The target is a TPR-repeat protein from Methanothrix harundinacea.

Target sequence: MKRPSEALDCYDVAAGIDPTDGAVWRNRGTILQSLGRLEEAVESYDRALAIDPASADLWYIRGTALDGLMRHEEAIESYDSALAINPGDARSWNRKGDAFYKLGQHRKAVECYDKFIELSSR

Starting nanobody, numbered sequentially along the chain: QVQLVESGGGSVQAGGSLRLSCVASGDTFSIFRVGWFRQAPGKEREGVAALFRDDGSTYYADSVKGRFTVSLDNAKNTVYLQMNSLKPEDTALYYCAAFARSGRSGGYPGTKVYWGQGTQVTVSA

Predicted complex (target, then binder):
């Protein structure tokens, strides 16, 4: 089992070899996020999205990194991109509600949370 | 972990009133939103009333606005739903819900929703 910093070194080498491999950039981003290096994580996710913009999961995880940076408006935009691809993704509705709550927009938070509950109860 | 126990359900004639109670126990300091959902047979679970602990603001479904009131007694960790002017269409299983901060998930705390077992409200014409 490799430590996160050792895994990051491996992905940095892999990205140098093939910078067009979106999976490498995504995996680099998740390691950076686990290390709390959130700006770098978002940059890695953006490179992965430039290669494959139709990944709802990637838009979702990018949003969680942005929320960790307290960039809640940008996080909402990222979750909306995930929802444009997969509107039934309850996770994105829940996180969008969290972001609106953090912004003090409680009415919008309720709307998102209620959608999350509706989708989860199916 | 949060545990929720509802009470106060029952049968009542249209126009009547009921008061639901929900006692929260466990790790209640992490709760930031409380409220009530309901589910009638063959229908999706829908939000009825929500209350945010930080500012006390409340939000209601249009179908119950003006008839139902949600409140919270922080000292007792108890959420109430006062239901007045009840209609047959209010018949449902009512669930207390608590929205709580959870542990880290990807470097950012998520939200976990805790549910009670539900209490039946039946309104006859």
């Amino acid at each position: 089992m490799k430590r996160p910093s050792e895994a990051l070194d491996c992905y940095d080498v892999a990205a140098g070899i093939d910078p067009t491999d979106g999976a490498v950039w995504r995996n680099r981003g998740t390691i950076l996020q686990s290390l709390g290096r959130l700006e770098e994580a978002v940059e890695s996710y953006d490179r992965a999205l430039a290669i494959d913009p139709a990944s709802a999961d990637l838009w979702y995880i990018r949003g969680t990194a942005l929320d960790g940076l307290m960039r809640h408006e940008e996080a909402i935009e990222s979750y909306d991109s995930a929802l444009a691809i997969n509107p039934g993704d309850a996770r994105s509705w829940n996180r969008k509600g969290d972001a609106f709550y953090k912004l003090g927009q409680h009415r919008k938070a309720v709307e998102c949370y209620d959608k999350f509950i509706e989708l989860s109860s199916r | 972990q949060v545990q929720l126990v509802e009470s106060g359900g029952g049968s009542v004639q249209a126009g009547g009133s009921l008061r639901l109670s929900c006692v929260a126990s466990g790790d209640t300091f992490s709760i930031f939103r409380v409220g009530w959902f309901r589910q009638a047979p063959g229908k999706e679970r829908e939000g009825v009333a929500a209350l945010f602990r930080d500012d006390g603001s409340t939000y209601y479904a249009d179908s119950v606005k003006g008839r139902f009131t949600v409140s919270l007694d922080n000292a007792k960790n108890t959420v109430y739903l006062q239901m007045n002017s009840l209609k047959p269409e209010d018949t449902a299983l009512y669930y207390c819900a608590a929205f709580a901060r959870s542990g880290r998930s990807g470097g950012y705390p998520g939200t976990k929703v805790y549910w009670g077992q539900g209490t039946q409200v039946t309104v006859s014409a």

All structures and effects described here come from computational prediction, and none rests on a binding measurement.

## Variant 1: positions 106 and 113

Two swaps in the binder's CDR3, Gly106 to Ser and Val113 to Ile, rank far lower than the starting design, which serves as the reference. In the reference, the Gly106 backbone hydrogen-bonds to target Gln33, and Val113 rests against target Ile117. The variant has no reliably predicted binding mode, and the loss cannot be assigned to either swap alone.

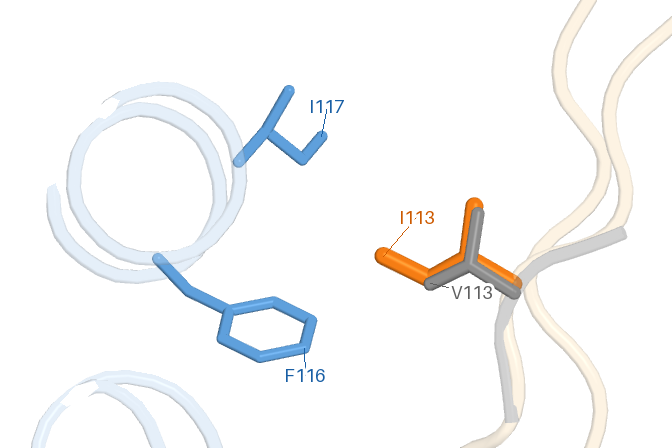
Val113 to Ile beside target Phe116 and Ile117, with the old side chain in gray, the new one in orange and target residues in blue. In every panel, a dashed line is a polar contact in that particular model; a bond that most other predictions lack is treated as absent in the text.

## Variant 2: position 32

Phe32 to Tyr, in CDR1, is predicted to impair binding severely. The phenylalanine lies against target Tyr101 and Tyr113, whereas the tyrosine variant cannot be placed on the target with confidence. The only addition is a hydroxyl, which may lack room or a polar partner among these rings.

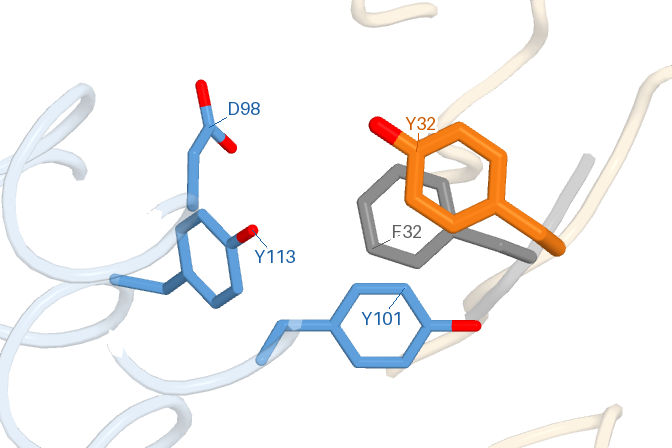
Phe32 to Tyr, overlaid on the reference pose, with target Asp98, Tyr101 and Tyr113.

## Variant 3: position 110

With Gly110 to Tyr in CDR3, the design ranks about level with the reference, which is retained. Both residues merely graze target Arg95 and Asp98, suggesting that the ring is accommodated without contributing much. A hydrogen bond from binder Asp54 to target His106 disappears at no evident cost.

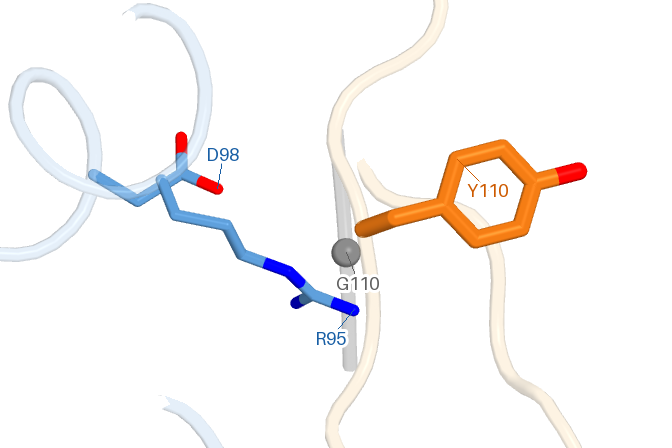
Gly110 to Tyr near target Arg95 and Asp98.

## Variant 4: position 52

The CDR2 swap Phe52 to Leu underperforms badly in silico. Phe52 covers a patch formed by target Tyr101, His106 and Val110, and with leucine the predicted complex becomes unreliable. Leucine is also hydrophobic, so the patch probably needs the breadth and flat face of an aromatic ring.

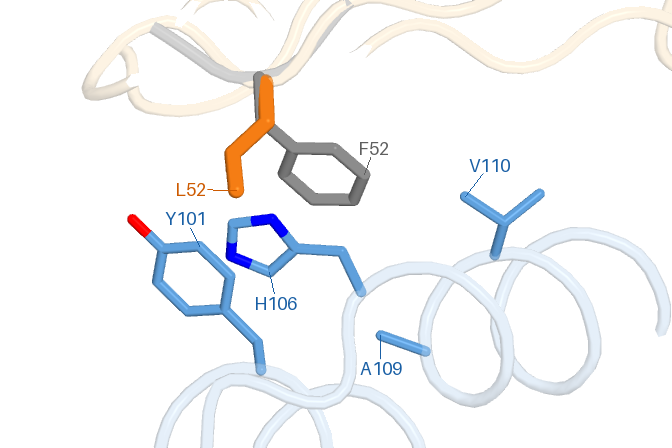
Phe52 to Leu, overlaid on the reference pose, with target Tyr101, His106, Ala109 and Val110.

## Variant 5: position 101

Arg101 to Met, in CDR3, is predicted to improve binding. The arginine holds a positive charge near target Lys102, while the neutral, flexible methionine settles against target Tyr101. The gain plausibly combines relief of repulsion with new nonpolar contact. This variant becomes the reference.

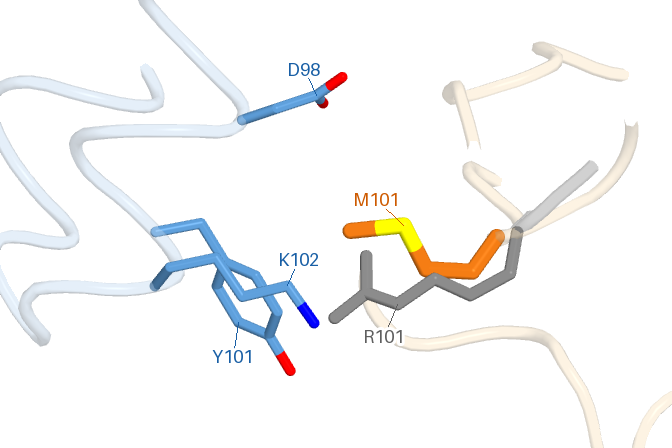
Arg101 to Met among target Asp98, Tyr101 and Lys102.

## Variant 6: position 110

Gly110 to His leaves the ranking essentially unchanged and is not carried forward. Histidine makes only marginal contact with target Asn94, Arg95 and Asp98, and binder Thr111 gains a hydrogen bond to target Tyr113 without apparent benefit. As with tyrosine, a larger side chain here seems to find little to engage.

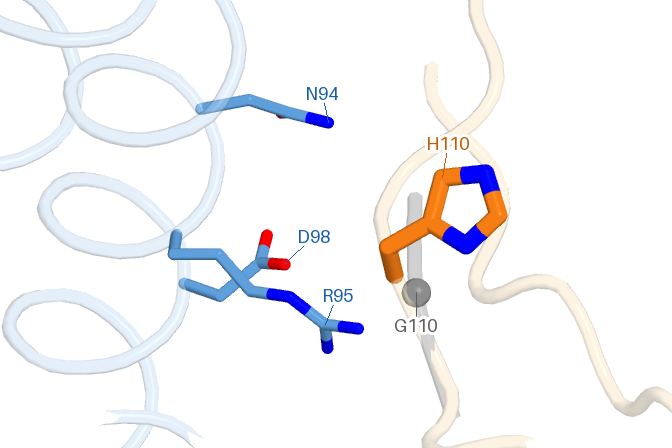
Gly110 to His near target Asn94, Arg95 and Asp98.

## Variant 7: position 111

Thr111 to Tyr, in CDR3, scores far below the reference. Threonine hydrogen-bonds to target Asp98, bonds through its backbone to target Asn94, and sits against target Tyr113. No dependable complex is predicted with tyrosine, whose ring is probably too large for this site and carries its hydroxyl too far out to preserve the bonding.

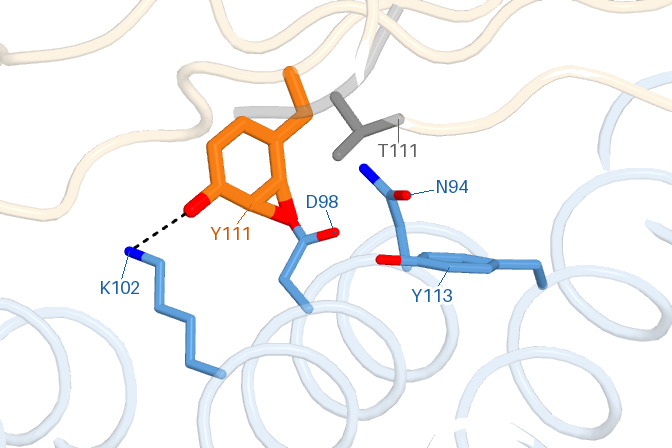
Thr111 to Tyr with target Asn94, Asp98, Lys102 and Tyr113.

## Variant 8: position 32

Replacing Phe32 with Leu ranks much worse than the reference. Where phenylalanine engages both target Tyr101 and Tyr113, leucine only brushes Tyr101. Binder Arg33 gains contact with target Tyr113, but in the framework Phe37 loses target Asp114 and Glu44 loses its salt bridge to target Arg122. Together with the tyrosine result, this suggests a site closely matched to an unsubstituted phenyl ring.

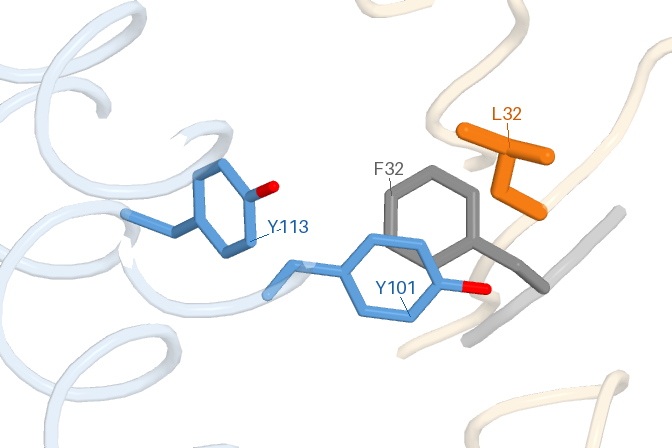
Phe32 to Leu beside target Tyr101 and Tyr113.

## Variant 9: position 99

A large drop in predicted binding follows Phe99 to Tyr in CDR3. Phenylalanine spans target Tyr113 and Ile117, while tyrosine keeps only Tyr113. Binder Arg33 gains contact with that same target ring, but binder Thr111 loses it, and the framework contacts of Phe37 with target Asp114 and Glu44 with target Arg122 loosen. The hydroxyl may be poorly suited to the nonpolar surface around Ile117, shifting the binder slightly.

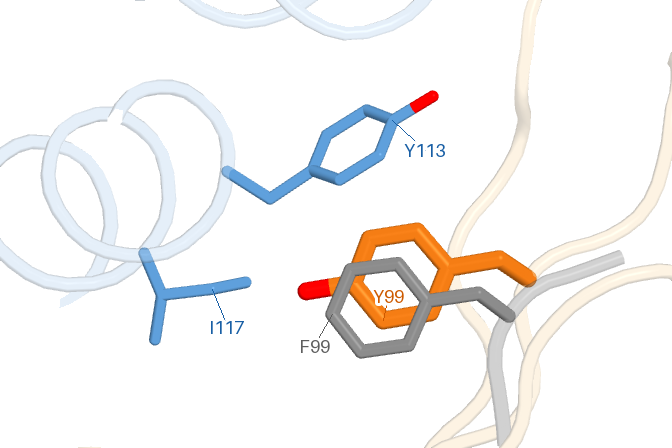
Phe99 to Tyr with target Tyr113 and Ile117.

## Variant 10: positions 109 and 110

Pro109 to Glu and Gly110 to His together score about the same as the reference, and neither is kept. Proline has little contact with target Arg95, whereas glutamate makes a backbone hydrogen bond to it and a salt bridge to target Lys102. His110 stays peripheral, and binder Thr111 again bonds to target Tyr113. The added contacts bring no net gain, perhaps because exposed charges trade away favorable interactions with water when they pair.

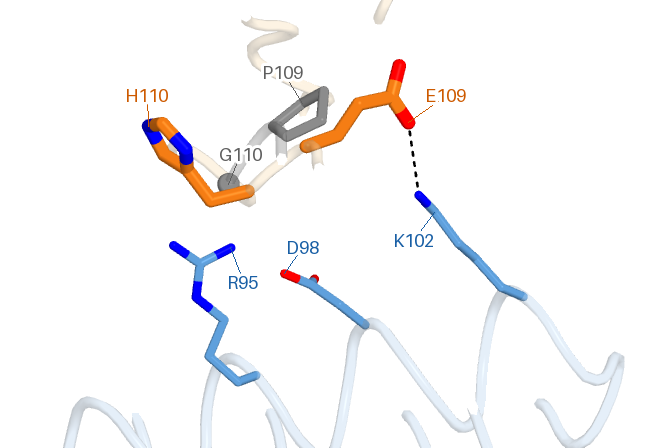
Pro109 to Glu and Gly110 to His with target Arg95, Asp98 and Lys102.

## Variant 11: position 33

The CDR1 swap Arg33 to Ile ranks lower than the reference. It exchanges a salt bridge to target Asp114 for nonpolar contact with target Tyr113, and binder Phe37 also loses touch with Asp114. The new packing apparently does not make up for leaving that acid without its partner.

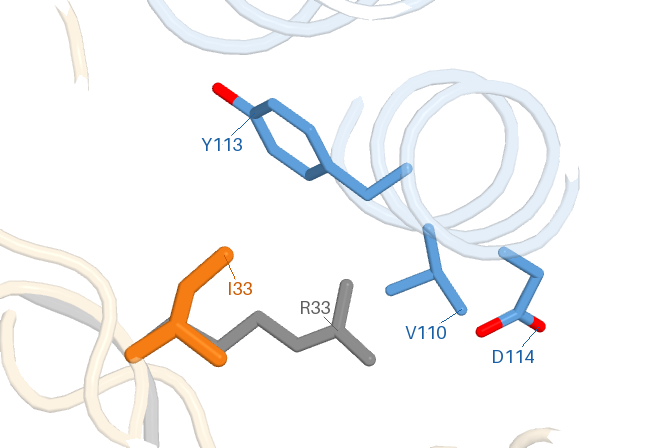
Arg33 to Ile with target Val110, Tyr113 and Asp114.

## Variant 12: position 111

Thr111 to Ser outperforms the reference in silico and takes its place. Serine gives up threonine's packing against target Tyr113, but hydrogen-bonds to target Asn94 and Asp98 and adds a backbone bond to Asp98. Binder Arg33 now contacts target Tyr113 and binder Met101 reaches target Lys102, although binder Phe37 loses target Asp114. Removing the methyl group may let the loop seat more closely and orient the hydroxyl better.

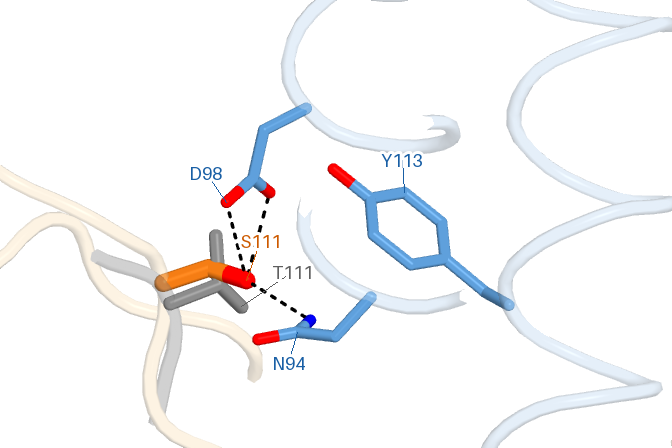
Thr111 to Ser with target Asn94, Asp98 and Tyr113.

## Variant 13: position 113

Val113 to Asp is predicted to weaken binding sharply. In the current reference the valine only skims target Phe116 and Ile117, yet the aspartate variant yields no trustworthy placement. Such light contact does not by itself explain the loss. A charge may be costly beside these hydrophobic residues, or valine may help shape the base of CDR3.

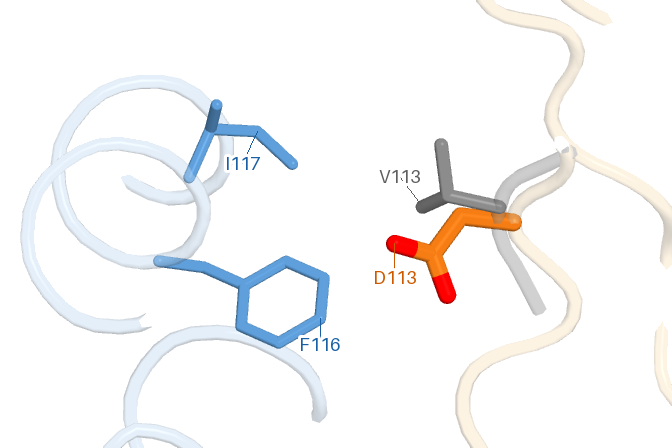
Val113 to Asp, overlaid on the reference pose, with target Phe116 and Ile117.

## Variant 14: positions 102 and 109

The CDR3 pair Ser102 to Glu and Pro109 to Glu scores above the reference, and both swaps are carried forward. Position 102 has no consistent target contact before or after. Position 109 goes from grazing target Arg95 to making a backbone hydrogen bond with target Lys102. Backbone bonds also form from binder Gly106 to target Gln33 and from binder Ser111 to target Arg95, although binder Arg104 comes near the like-charged Arg95.

Added negative charge may suit the target's Arg95 and Lys102, and removing proline may let the loop adjust. Neither swap is tested alone, and Glu109 gave no gain alongside His110, so the credit belongs to the pair.

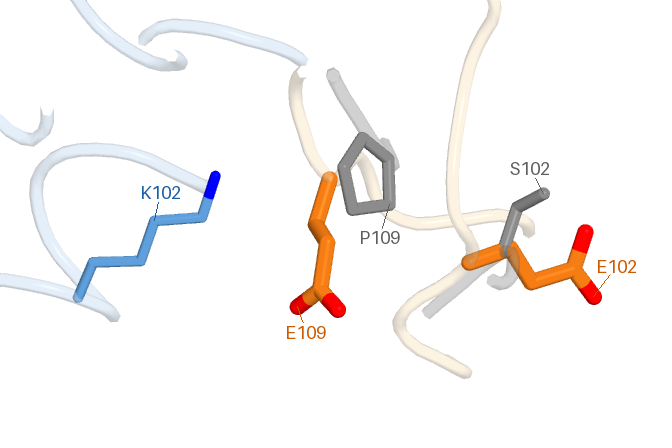
Pro109 to Glu and Ser102 to Glu, shown with target Lys102.

## Variant 15: positions 106 and 110

Combining Gly106 to Ser with Gly110 to Ser ranks worse than the reference. Ser106 touches target Gln33 but lacks glycine's backbone hydrogen bond to it, while Ser110 remains peripheral. Binder Met101 gains contact with target Asp98, but binder Tyr108 and Ser111 both lose their hold on target Arg95. Because position 110 tolerated larger residues earlier, the loss of glycine's backbone freedom at 106 is the likelier cause, though it is not isolated.

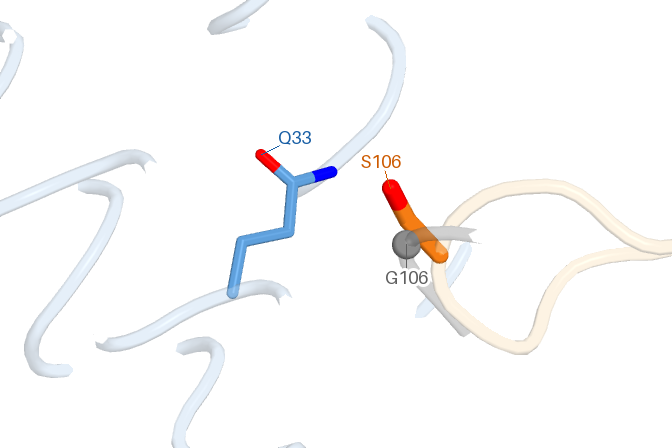
Gly106 to Ser beside target Gln33.

## Variant 16: position 111

Ser111 to Thr, which restores the starting residue, underperforms in silico. Threonine keeps the bonds to target Asp98 and both packs against and hydrogen-bonds to target Tyr113, but it loses serine's bonds to target Asn94 and Arg95. Binder Arg33 also loses its contact with target Tyr113. The preference for serine thus holds in a second background, consistent with the methyl group hindering the loop's best fit.

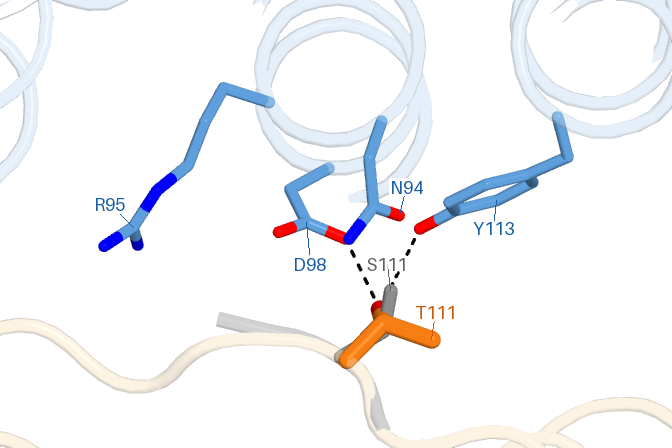
Ser111 to Thr with target Asn94, Arg95, Asp98 and Tyr113.

## Variant 17: position 101

Met101 to Lys ranks far below the reference. Methionine's packing against target Tyr101 and Lys102 gives way to a positive charge near Lys102. The backbone bonds from binder Gly106 to target Gln33 and from binder Glu109 to target Lys102 disappear, while binder Arg104 moves away from target Arg95. With both lysine and arginine faring worse than methionine, charge repulsion is the simplest explanation.

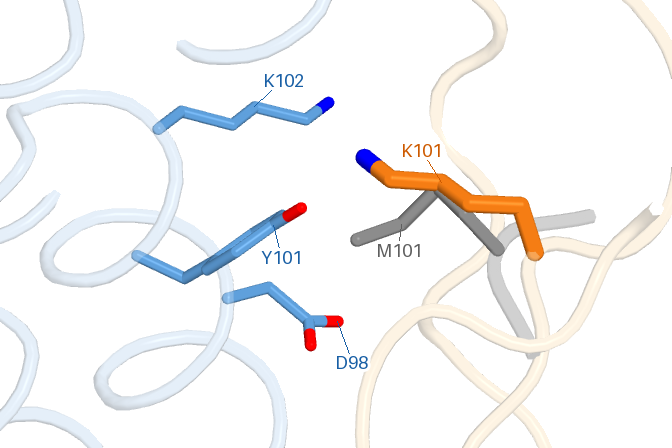
Met101 to Lys among target Asp98, Tyr101 and Lys102.

## Variant 18: positions 32 and 101

Phe32 to Leu combined with Met101 to Ile is predicted to impair binding greatly. Both original residues lie against target Tyr101, with Phe32 also reaching target Tyr113 and Met101 reaching target Lys102. The variant has no credible predicted arrangement on the target. Leu32 was already very damaging alone, so the result says little about isoleucine at 101.

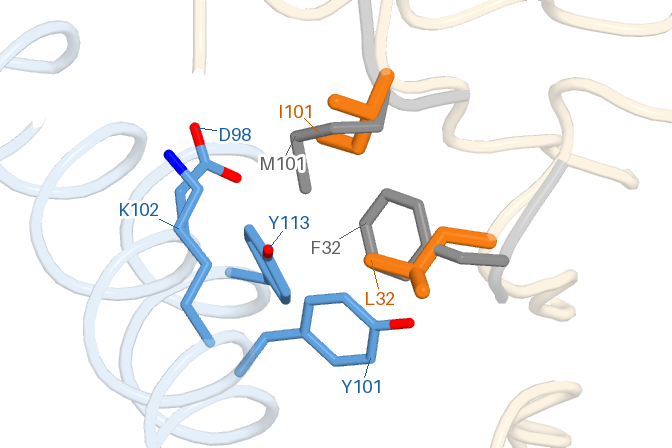
Met101 to Ile and Phe32 to Leu, overlaid on the reference pose, with target Asp98, Tyr101, Lys102 and Tyr113.

## The final design

The best design is variant 14, which carries Arg101 to Met, Ser102 to Glu, Pro109 to Glu and Thr111 to Ser, all in CDR3. It ranks far higher than the starting nanobody, and its interface is predicted with confidence.

Final sequence: QVQLVESGGGSVQAGGSLRLSCVASGDTFSIFRVGWFRQAPGKEREGVAALFRDDGSTYYADSVKGRFTVSLDNAKNTVYLQMNSLKPEDTALYYCAAFAMEGRSGGYEGSKVYWGQGTQVTVSA

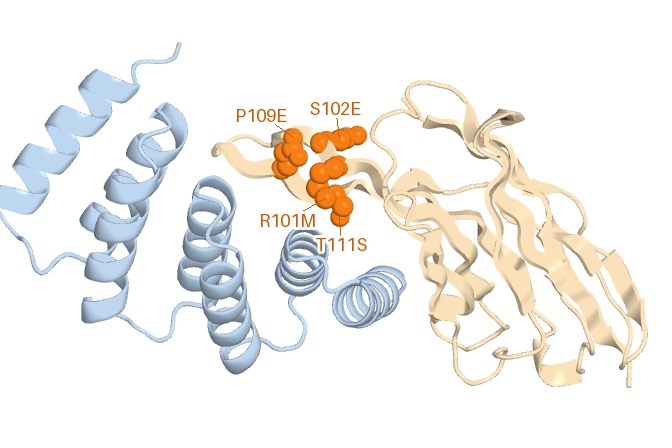
The final complex, with the target in pale blue, the binder in pale orange and side chains that differ from the start as orange spheres.

## What the predictions favor

The predictions favor an aromatic core against the target's helices: binder Phe32 on target Tyr101 and Tyr113, Phe52 on target Tyr101, His106 and Val110, and Phe99 on target Tyr113 and Ile117. Every replacement tried at these positions is heavily penalized, whether it adds a hydroxyl (32 and 99) or trades the ring for leucine (32 and 52). Binder Tyr59, Tyr108, Phe37 and Trp115 extend the modelled interface but are untested.

Around that core, the predictions favor arginine at binder position 33 to pair with target Asp114, and a neutral, nonpolar methionine at 101 beside target Tyr101 and Lys102. Position 111 does best with a small hydrogen-bonding side chain for target Asn94 and Asp98, with serine ahead of threonine. Glutamates at 102 and 109 help as a pair, and Gly106 is probably worth keeping for its backbone bond to target Gln33, while position 110 accepts larger residues without gain. The changes to avoid are positive charge at 101, a bulky ring at 111, an acid at 113 and any loss of the core phenylalanines.